Researcher: The target is inosine-5'-monophosphate dehydrogenase from Methanobrevibacter, possibly just one domain of it. The site is mostly helical, with hydrophobic side chains, some charged ones and a proline-containing loop. The binder is a 91-residue minibinder.

Target sequence: MIKIDEAMKKDVITINKDDTITEAAKKLTENDISGAPVMDGDNIVGILSEGDIMDLLEVHSPNLNLILPSPLDLLEMPLRMKHEYDEVANGIKKASLTIVKDIMVSPVITIKIDKDIADAANIMADNNIKRIPVVDDTGNLIGIITRGDIVKALVNHKAE

Starting binder: SNDEEILFEFLIFVRKKDIDKLLKVIDKKAEDKDFKKAIKKFRKVLKAGVDLDKFEKASKKVIKDIKKNFDEDDVKEFKKEQDKIMKAILQ

In silico complex, binder last:
């Protein structure tokens, strides 16, 4: 049975609860990650994903989803946003003032390091989530495990 | 402002893998050499990170070449693939 310690990422990128959404978005983009634990000092207080930020942007820019009217809109999306700048810019300005703690998912679901990847997969399926912070016996953040990490661990595991 | 640029770049970041999937479908049907070069360049821009100006230039070239090289039936087929991708995004 593959342990979480073996499959998890140990170099956890985190977001501070008092960061702006802009700072959080930059962190996700620069680190090529889709979500991260939210911290208050050493304490895990939530989790924030790209979906949570996208939901906020839709609240402040209801026309964001209407920008894609043509069959090739996925390729044109940034160009159309630039073209309709004034409407999108006002919504984005309002979103940029939002603080991570106000939109993060809380409470956060965590898993302890002594569990295995089957336990993590069950938690992900039962809660419809894609990533779980890994904690030690005292609740300190020591890693993060994603669906992709589980798949990689299974692929790298040789059946003997 | 800088905040607006960061959030626009974030929007591209969220969608870049899905854009790359669509570009692969288009590349399979593309026969013109210059068109295939434009597709390869756009895929490189996506891979190199998020830059609005480079994205705009590369996407405009590919969109222009799509309009020159494909008829309405081809564009319909690409729309079906785009709709599959968007359905997966929107959950």
């Amino acid at each position: 049975m593959i342990k979480i310690d073996e499959a998890m990422k140990k170099d956890v990128i985190t977001i501070n609860k008092d960061d702006t959404i802009t700072e959080a978005a930059k962190k996700l983009t620069e680190n090529d990650i889709s979500g991260a634990p939210v911290m208050d000092g050493d304490n895990i207080v939530g989790i924030l994903s790209e979906g949570d930020i996208m939901d906020l942007l839709e609240v402040h820019s209801p026309n964001l989803n209407l920008i894609l009217p043509s069959p090739l809109d996925l390729l044109e999306m940034p160009l159309r946003m630039k073209h309709e700048y004034d409407e999108v810019a006002n919504g984005i300005k309002k979103a940029s003032l939002t603080i991570v703690k106000d939109i993060m998912v809380s409470p956060v679901i965590t898993i302890k390091i002594d569990k295995d990847i089957a336990d993590a997969a069950n938690i992900m399926a039962d809660n419809n989530i894609k990533r779980i912070p890994v904690v030690d016996d005292t609740g300190n953040l020591i890693g993060i495990i994603t669906r992709g990490d589980i798949v990689k661990a299974l692929v790298n595991h040789k059946a003997e | 402002s800088n905040d607006e640029e960061i959030l626009f770049e974030f929007l591209i970041f969220v969608r870049k893998k899905d854009i790359d999937k669509l570009l692969k479908v288009i590349d399979k049907k593309a026969e013109d050499k210059d068109f295939k070069k434009a597709i390869k360049k756009f895929r490189k821009v996506l891979k190199a990170g998020v830059d609005l100006d480079k994205f705009e230039k590369a996407s405009k070239k590919v969109i222009k070449d799509i309009k020159k090289n494909f008829d309405e039936d081809d564009v319909k087929e690409f729309k079906k693939e785009q709709d599959k991708i968007m359905k997966a995004i929107l959950q």

Modeller: All the structures and binding changes here are predicted, not measured. Mutations are always in the binder, and each variant is compared with the baseline, the best design so far.

Researcher: With arginine in place of Leu7, would the binder lose grip?

Modeller: Yes, its predicted grip loosens. Leu7, on the first helix, rests against the target's Ile92 and Ser96. The variant has no reliable pose, so I can only infer that a long, charged side chain suits that spot poorly.

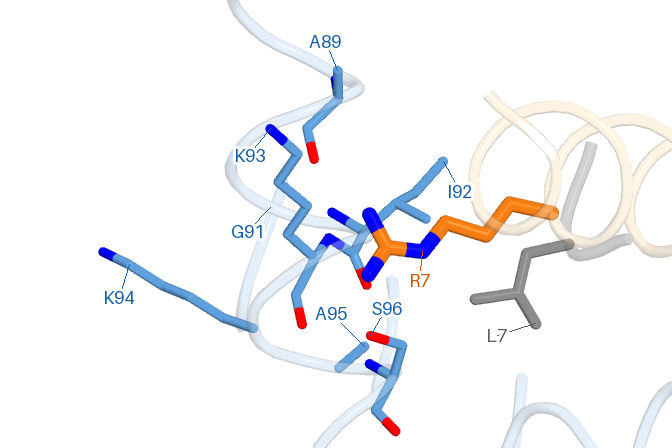
Arginine in place of Leu7, overlaid on the earlier pose near target Ile92 and Ser96, with the old side chain gray, the new one orange and target residues blue. Only one of the repeated predictions is pictured each time, with dashes for its possible hydrogen bonds; the text goes by what most predictions agree on, which may be fewer bonds.

Researcher: Is affinity likely to rise or fall with isoleucine in place of Phe13, leucine in place of Phe42 and proline in place of Ile63?

Modeller: It is predicted to fall. Phe13 meets target Leu28, Thr29 and Asp32, while Phe42 and Ile63 share target Leu75. No trustworthy pose emerges. Proline may disrupt the third helix, but its effect cannot be separated from the others.

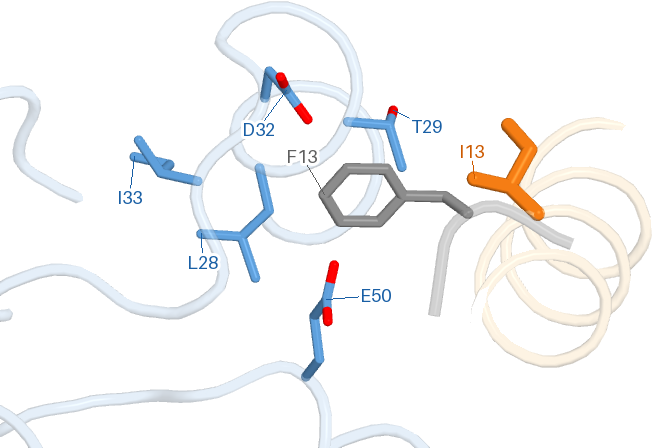
Isoleucine in place of Phe13, near target Leu28, Thr29 and Asp32.

Researcher: Evaluate arginine in place of Phe10, tryptophan in place of Arg15 and lysine in place of Ile63.

Modeller: Computed affinity decreases. Phe10 sits in a largely hydrophobic patch including target Ala25, Leu28, Ile53 and Met54, and Arg15 touches target Leu74. The new contacts are uncertain, but putting charges at the formerly nonpolar positions 10 and 63 is a plausible cost.

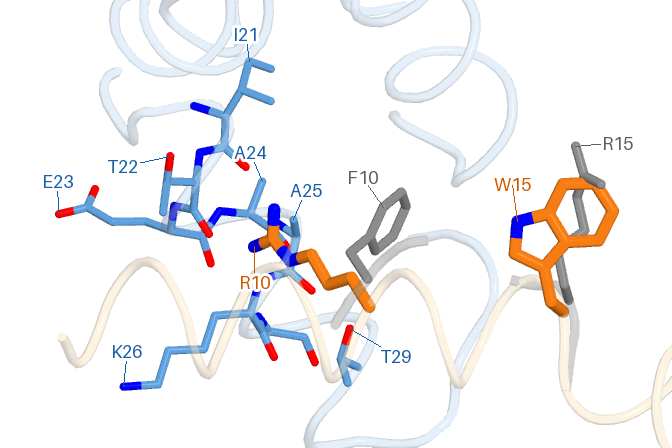
Tryptophan in place of Arg15 and arginine in place of Phe10, overlaid on the earlier pose with target Thr22, Ala25 and Thr29.

Researcher: Should a variant with tyrosine in place of Phe13 and glutamine in place of Ile63 bind worse than the baseline?

Modeller: No, it is expected to bind about the same. Tyr13 loses target Leu28 but hydrogen-bonds to target Asp32, which gives up its salt bridge with binder Lys16. Gln63 only grazes target Leu75 and Glu76, where isoleucine packs. Gains and losses may cancel, and the baseline stays.

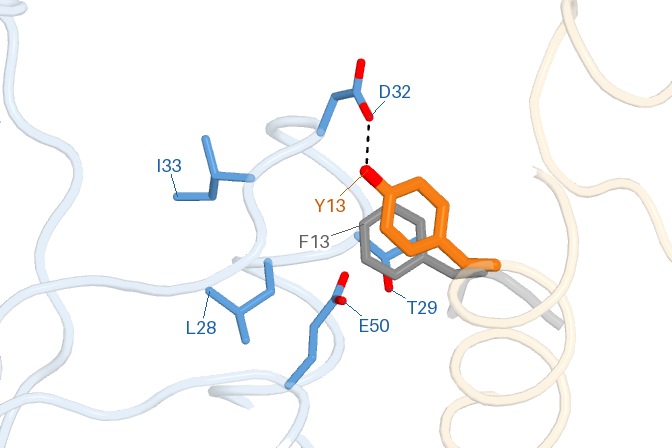
Tyrosine in place of Phe13, near target Thr29 and Asp32.

Researcher: Take arginine in place of Phe13, phenylalanine in place of Arg15 and threonine in place of Phe78. A help, a hindrance or neither?

Modeller: Neither, by the prediction. Arg13 forms salt bridges with target Asp32 and Glu50, while binder Lys16 loses its bridge. Phe15 keeps target Leu74 and adds Met54 and Met77. Binder position 78 has no lasting contact either way. The contacts do not explain why nothing improves, and the variant is not kept.

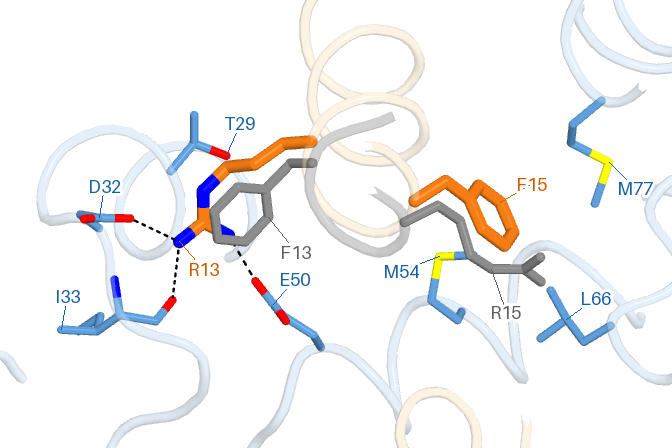
Arginine in place of Phe13 and phenylalanine in place of Arg15, with target Asp32, Glu50, Met54 and Met77.

Researcher: Explain what isoleucine in place of Phe8 and asparagine in place of Phe10 do to binding.

Modeller: They severely impair modelled binding. Phe8 lies against target Met81 and Ile92, and Phe10 covers the patch around target Ile53. The variant cannot be placed with confidence. Losing both rings probably removes much hydrophobic packing, though neither mutation can be blamed alone.

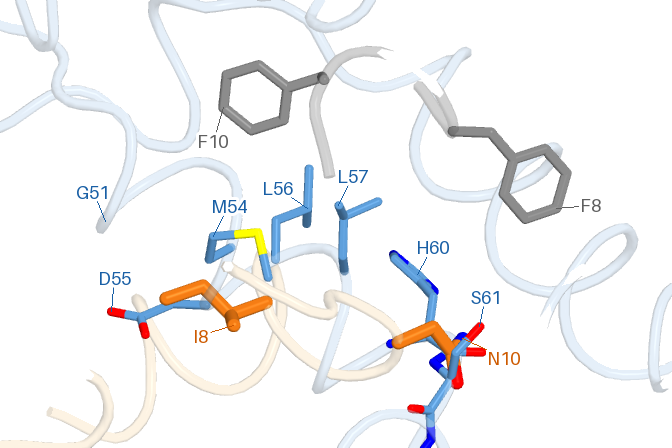
Asparagine in place of Phe10 and isoleucine in place of Phe8, overlaid on the earlier pose with target Met54 and Leu57.

Researcher: Would tryptophan in place of Val14 loosen the grip?

Modeller: No, the predicted grip stays about the same. Tryptophan keeps valine's contacts with target Glu50 and Met54 and reaches Ile33 and Ser34. However, binder Phe13 loses target Leu28, and target Asp32 switches from binder Lys16 to Lys17. The extra bulk brings no evident benefit, so valine remains.

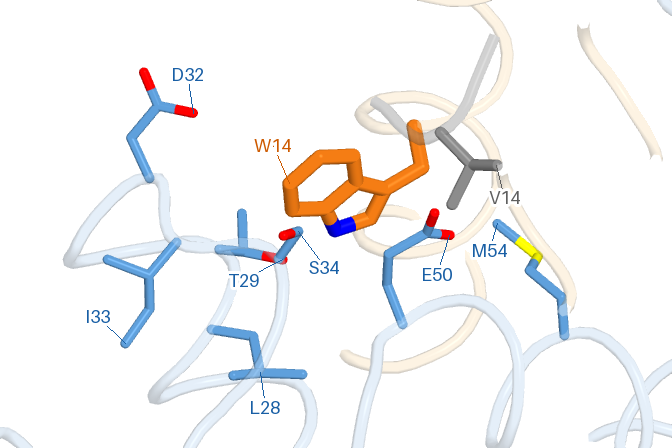
Tryptophan in place of Val14, near target Ile33, Ser34, Glu50 and Met54.

Researcher: Assess arginine in place of Phe13 on its own. Is affinity gained or lost?

Modeller: A gain is predicted, and this becomes the baseline. Arg13 gives up target Leu28, keeps Thr29 and takes over the Asp32 salt bridge from binder Lys16. Binder Lys17 also pairs with target Glu50. A positive charge seems to suit this acidic edge, so the accompanying mutations may mask its benefit in the earlier Arg13 variant.

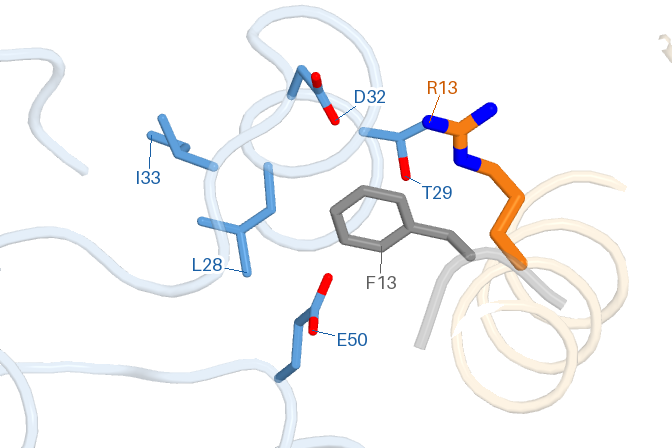
Arginine in place of Phe13, near target Thr29, Asp32 and Glu50.

Researcher: What is the effect on affinity of tyrosine in place of Phe55?

Modeller: Predicted affinity decreases. Phe55, on the third helix, leans on target Pro78 and Leu79. Tyrosine hydrogen-bonds to the backbone of target Leu74 but loses Leu79. The pose shifts, and binder Phe8 leaves target Tyr85, Val88 and Ile92 for Pro78. The new bond may not repay that lost packing.

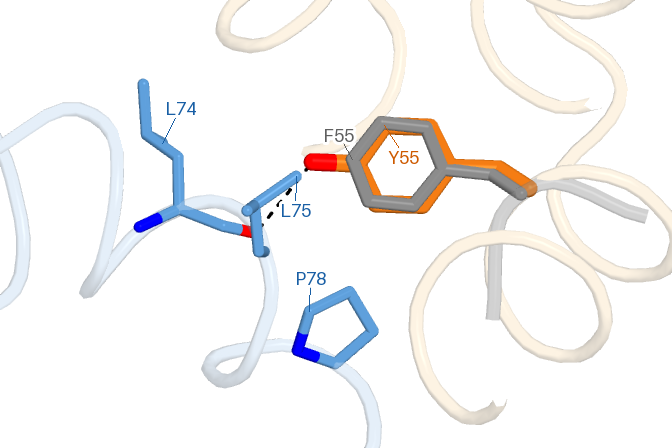
Tyrosine in place of Phe55, with the old binder overlaid on the new pose near target Leu74, Leu75 and Pro78.

Researcher: Should glutamine in place of Leu11, isoleucine in place of Asp18 and methionine in place of Phe42 make binding worse?

Modeller: No, predicted binding is far better, and all three carry forward. Gln11 retains target Met54, Leu57 and Met81 but loses Leu64. Ile18 only brushes target Leu74, where aspartate packs, and Met42 keeps target Leu75. Elsewhere, binder Leu22 and Lys67 gain target Pro71 and Leu72 respectively, while some packing on target Ile92 and Ser96 goes. These exchanges do not account for so large a gain.

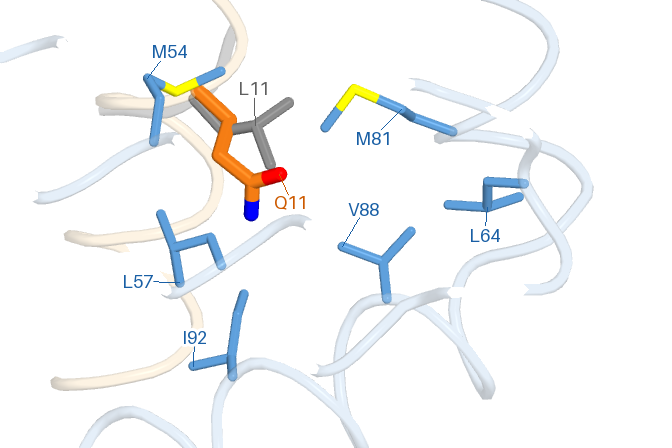
Glutamine in place of Leu11, near target Met54, Leu57 and Met81.

Researcher: What is your verdict on serine in place of Glu4, glutamine in place of Ile18 and valine in place of Gln82?

Modeller: A major hindrance to predicted binding. In the baseline, Glu4 hydrogen-bonds to target Tyr85, and Gln82 to the backbone of target Pro69. Both bonds vanish as the binder moves. Ser4 scarcely reaches target Ile92, and neither Gln18 nor Val82 holds a contact. Valine's side chain cannot hydrogen-bond and serine is short, so anchors on two helices may be failing together.

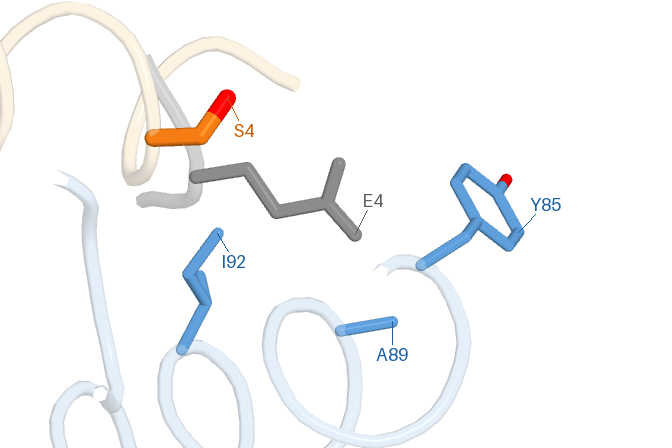
Serine in place of Glu4, near target Tyr85, Ala89 and Ile92.

Researcher: What do valine in place of Glu4, tyrosine in place of Ser59 and methionine in place of Val75 do?

Modeller: They enhance computed binding and join the baseline. Val4 trades the bond to target Tyr85 for packing across Ala89, Ile92 and Lys93, so that bond appears dispensable. Tyr59 lies on target Leu75, Glu76 and Leu79, a surface serine hardly reaches. Met75 keeps target Pro71 and adds Leu72. Broader packing is the likely reason, though no single mutation can take the credit.

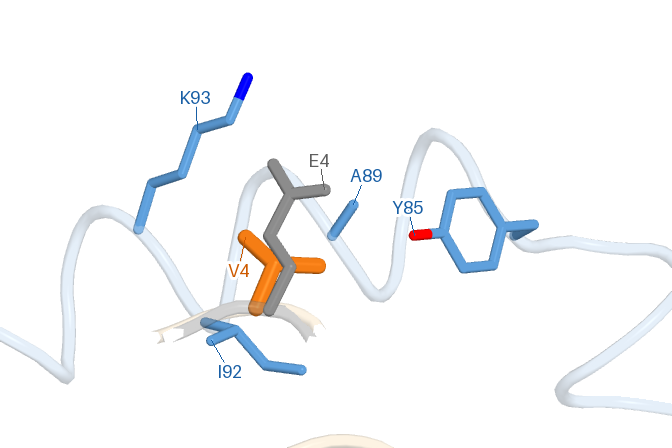
Valine in place of Glu4, near target Ala89, Ile92 and Lys93.

Researcher: Would the binder lose grip with tyrosine in place of Phe55 and isoleucine in place of Phe78?

Modeller: No, its modelled grip tightens, and both are kept. Tyr55 now bonds to the backbone of target Leu75 while preserving phenylalanine's contacts with both Pro78 and Leu79. Ile78 touches target Pro71, as Phe78 does. Tyrosine hurts in an earlier baseline, so its fit may depend on the surrounding mutations, or the gain may come from Ile78.

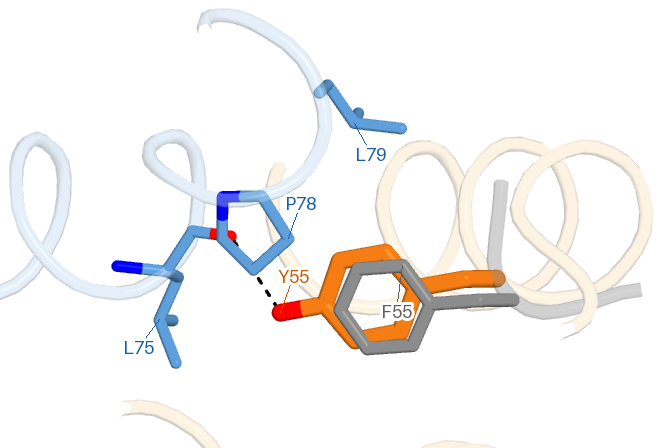
Tyrosine in place of Phe55, near target Leu75, Pro78 and Leu79.

Researcher: Is affinity likely to be gained or lost with alanine in place of Asp3, arginine in place of Leu23 and arginine in place of Lys67?

Modeller: A large loss is expected. Asp3 hydrogen-bonds to target Thr22 and Ser96, whereas alanine merely touches Thr22. Arg23 loses leucine's contact with target Leu75. Arg67 meets target Leu72 more fully than lysine does, but that apparently cannot offset the missing bonds and hydrophobic contact.

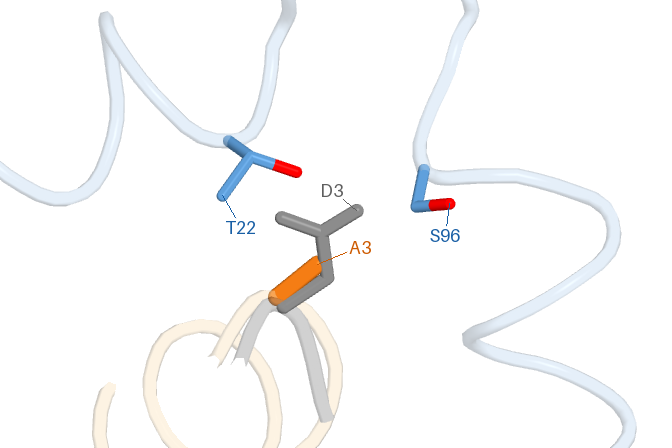
Alanine in place of Asp3, near target Thr22 and Ser96.

Researcher: Evaluate leucine in place of Ile19 with glutamate in place of Tyr55.

Modeller: Predicted affinity decreases. Leu19 keeps isoleucine's contacts with target Leu74, Leu75 and Pro78. Glu55 loses both the backbone hydrogen bond and the packing on target Pro78 and Leu79. That makes glutamate the likelier cause, although the two are not separated.

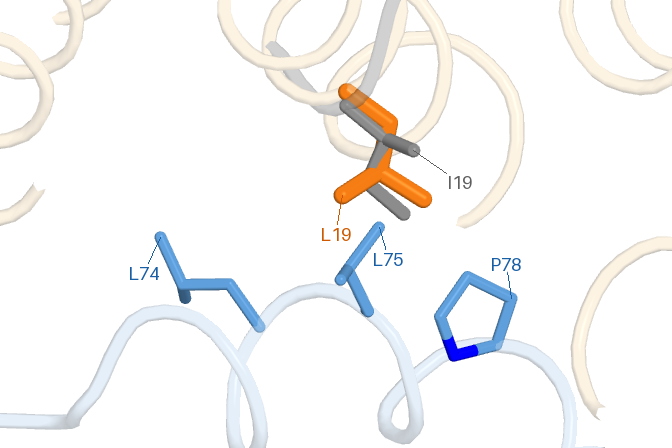
Leucine in place of Ile19, near target Leu74, Leu75 and Pro78.

Researcher: Which design is best overall?

Modeller: The one carrying Val4, Gln11, Arg13, Ile18, Met42, Tyr55, Tyr59, Met75 and Ile78. It is predicted to bind far better than the start, and its interface is modelled with confidence.

Its sequence: SNDVEILFEFQIRVRKKIIDKLLKVIDKKAEDKDFKKAIKKMRKVLKAGVDLDKYEKAYKKVIKDIKKNFDEDDMKEIKKEQDKIMKAILQ

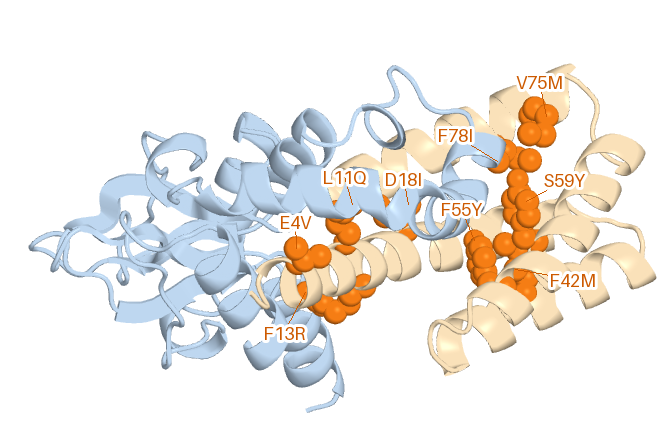
The whole final complex, with the target pale blue, the binder pale orange and side chains that differ from the start as orange spheres.

Researcher: What does this target want from a binder?

Modeller: The predictions favor a largely hydrophobic first helix, with Val4, Leu7 and Phe8 around target Ile92, and Phe10 against target Ile53 and Met54. Polar groups fit at particular spots: Asp3 bonds to target Thr22 and Ser96, and glutamine is accommodated at position 11. Arginine at 13 helps by itself, although its salt bridge is absent from the final model.

On the third helix, they favor aromatic rings at 55 and 59 over the target's Leu75 to Leu79 stretch. On the fourth, they favor nonpolar residues at 75 and 78 beside target Pro71, with Gln82 bonding to the target loop's backbone. Much of this rests on grouped mutations.

They argue against arginine at 7, and against combinations that remove the rings at 8 and 10, put charges at 10, 23, 55 or 63, place proline at 63, or strip the hydrogen bonds at 3 or 82. An added contact seems to help only when the rest of the interface can accommodate it.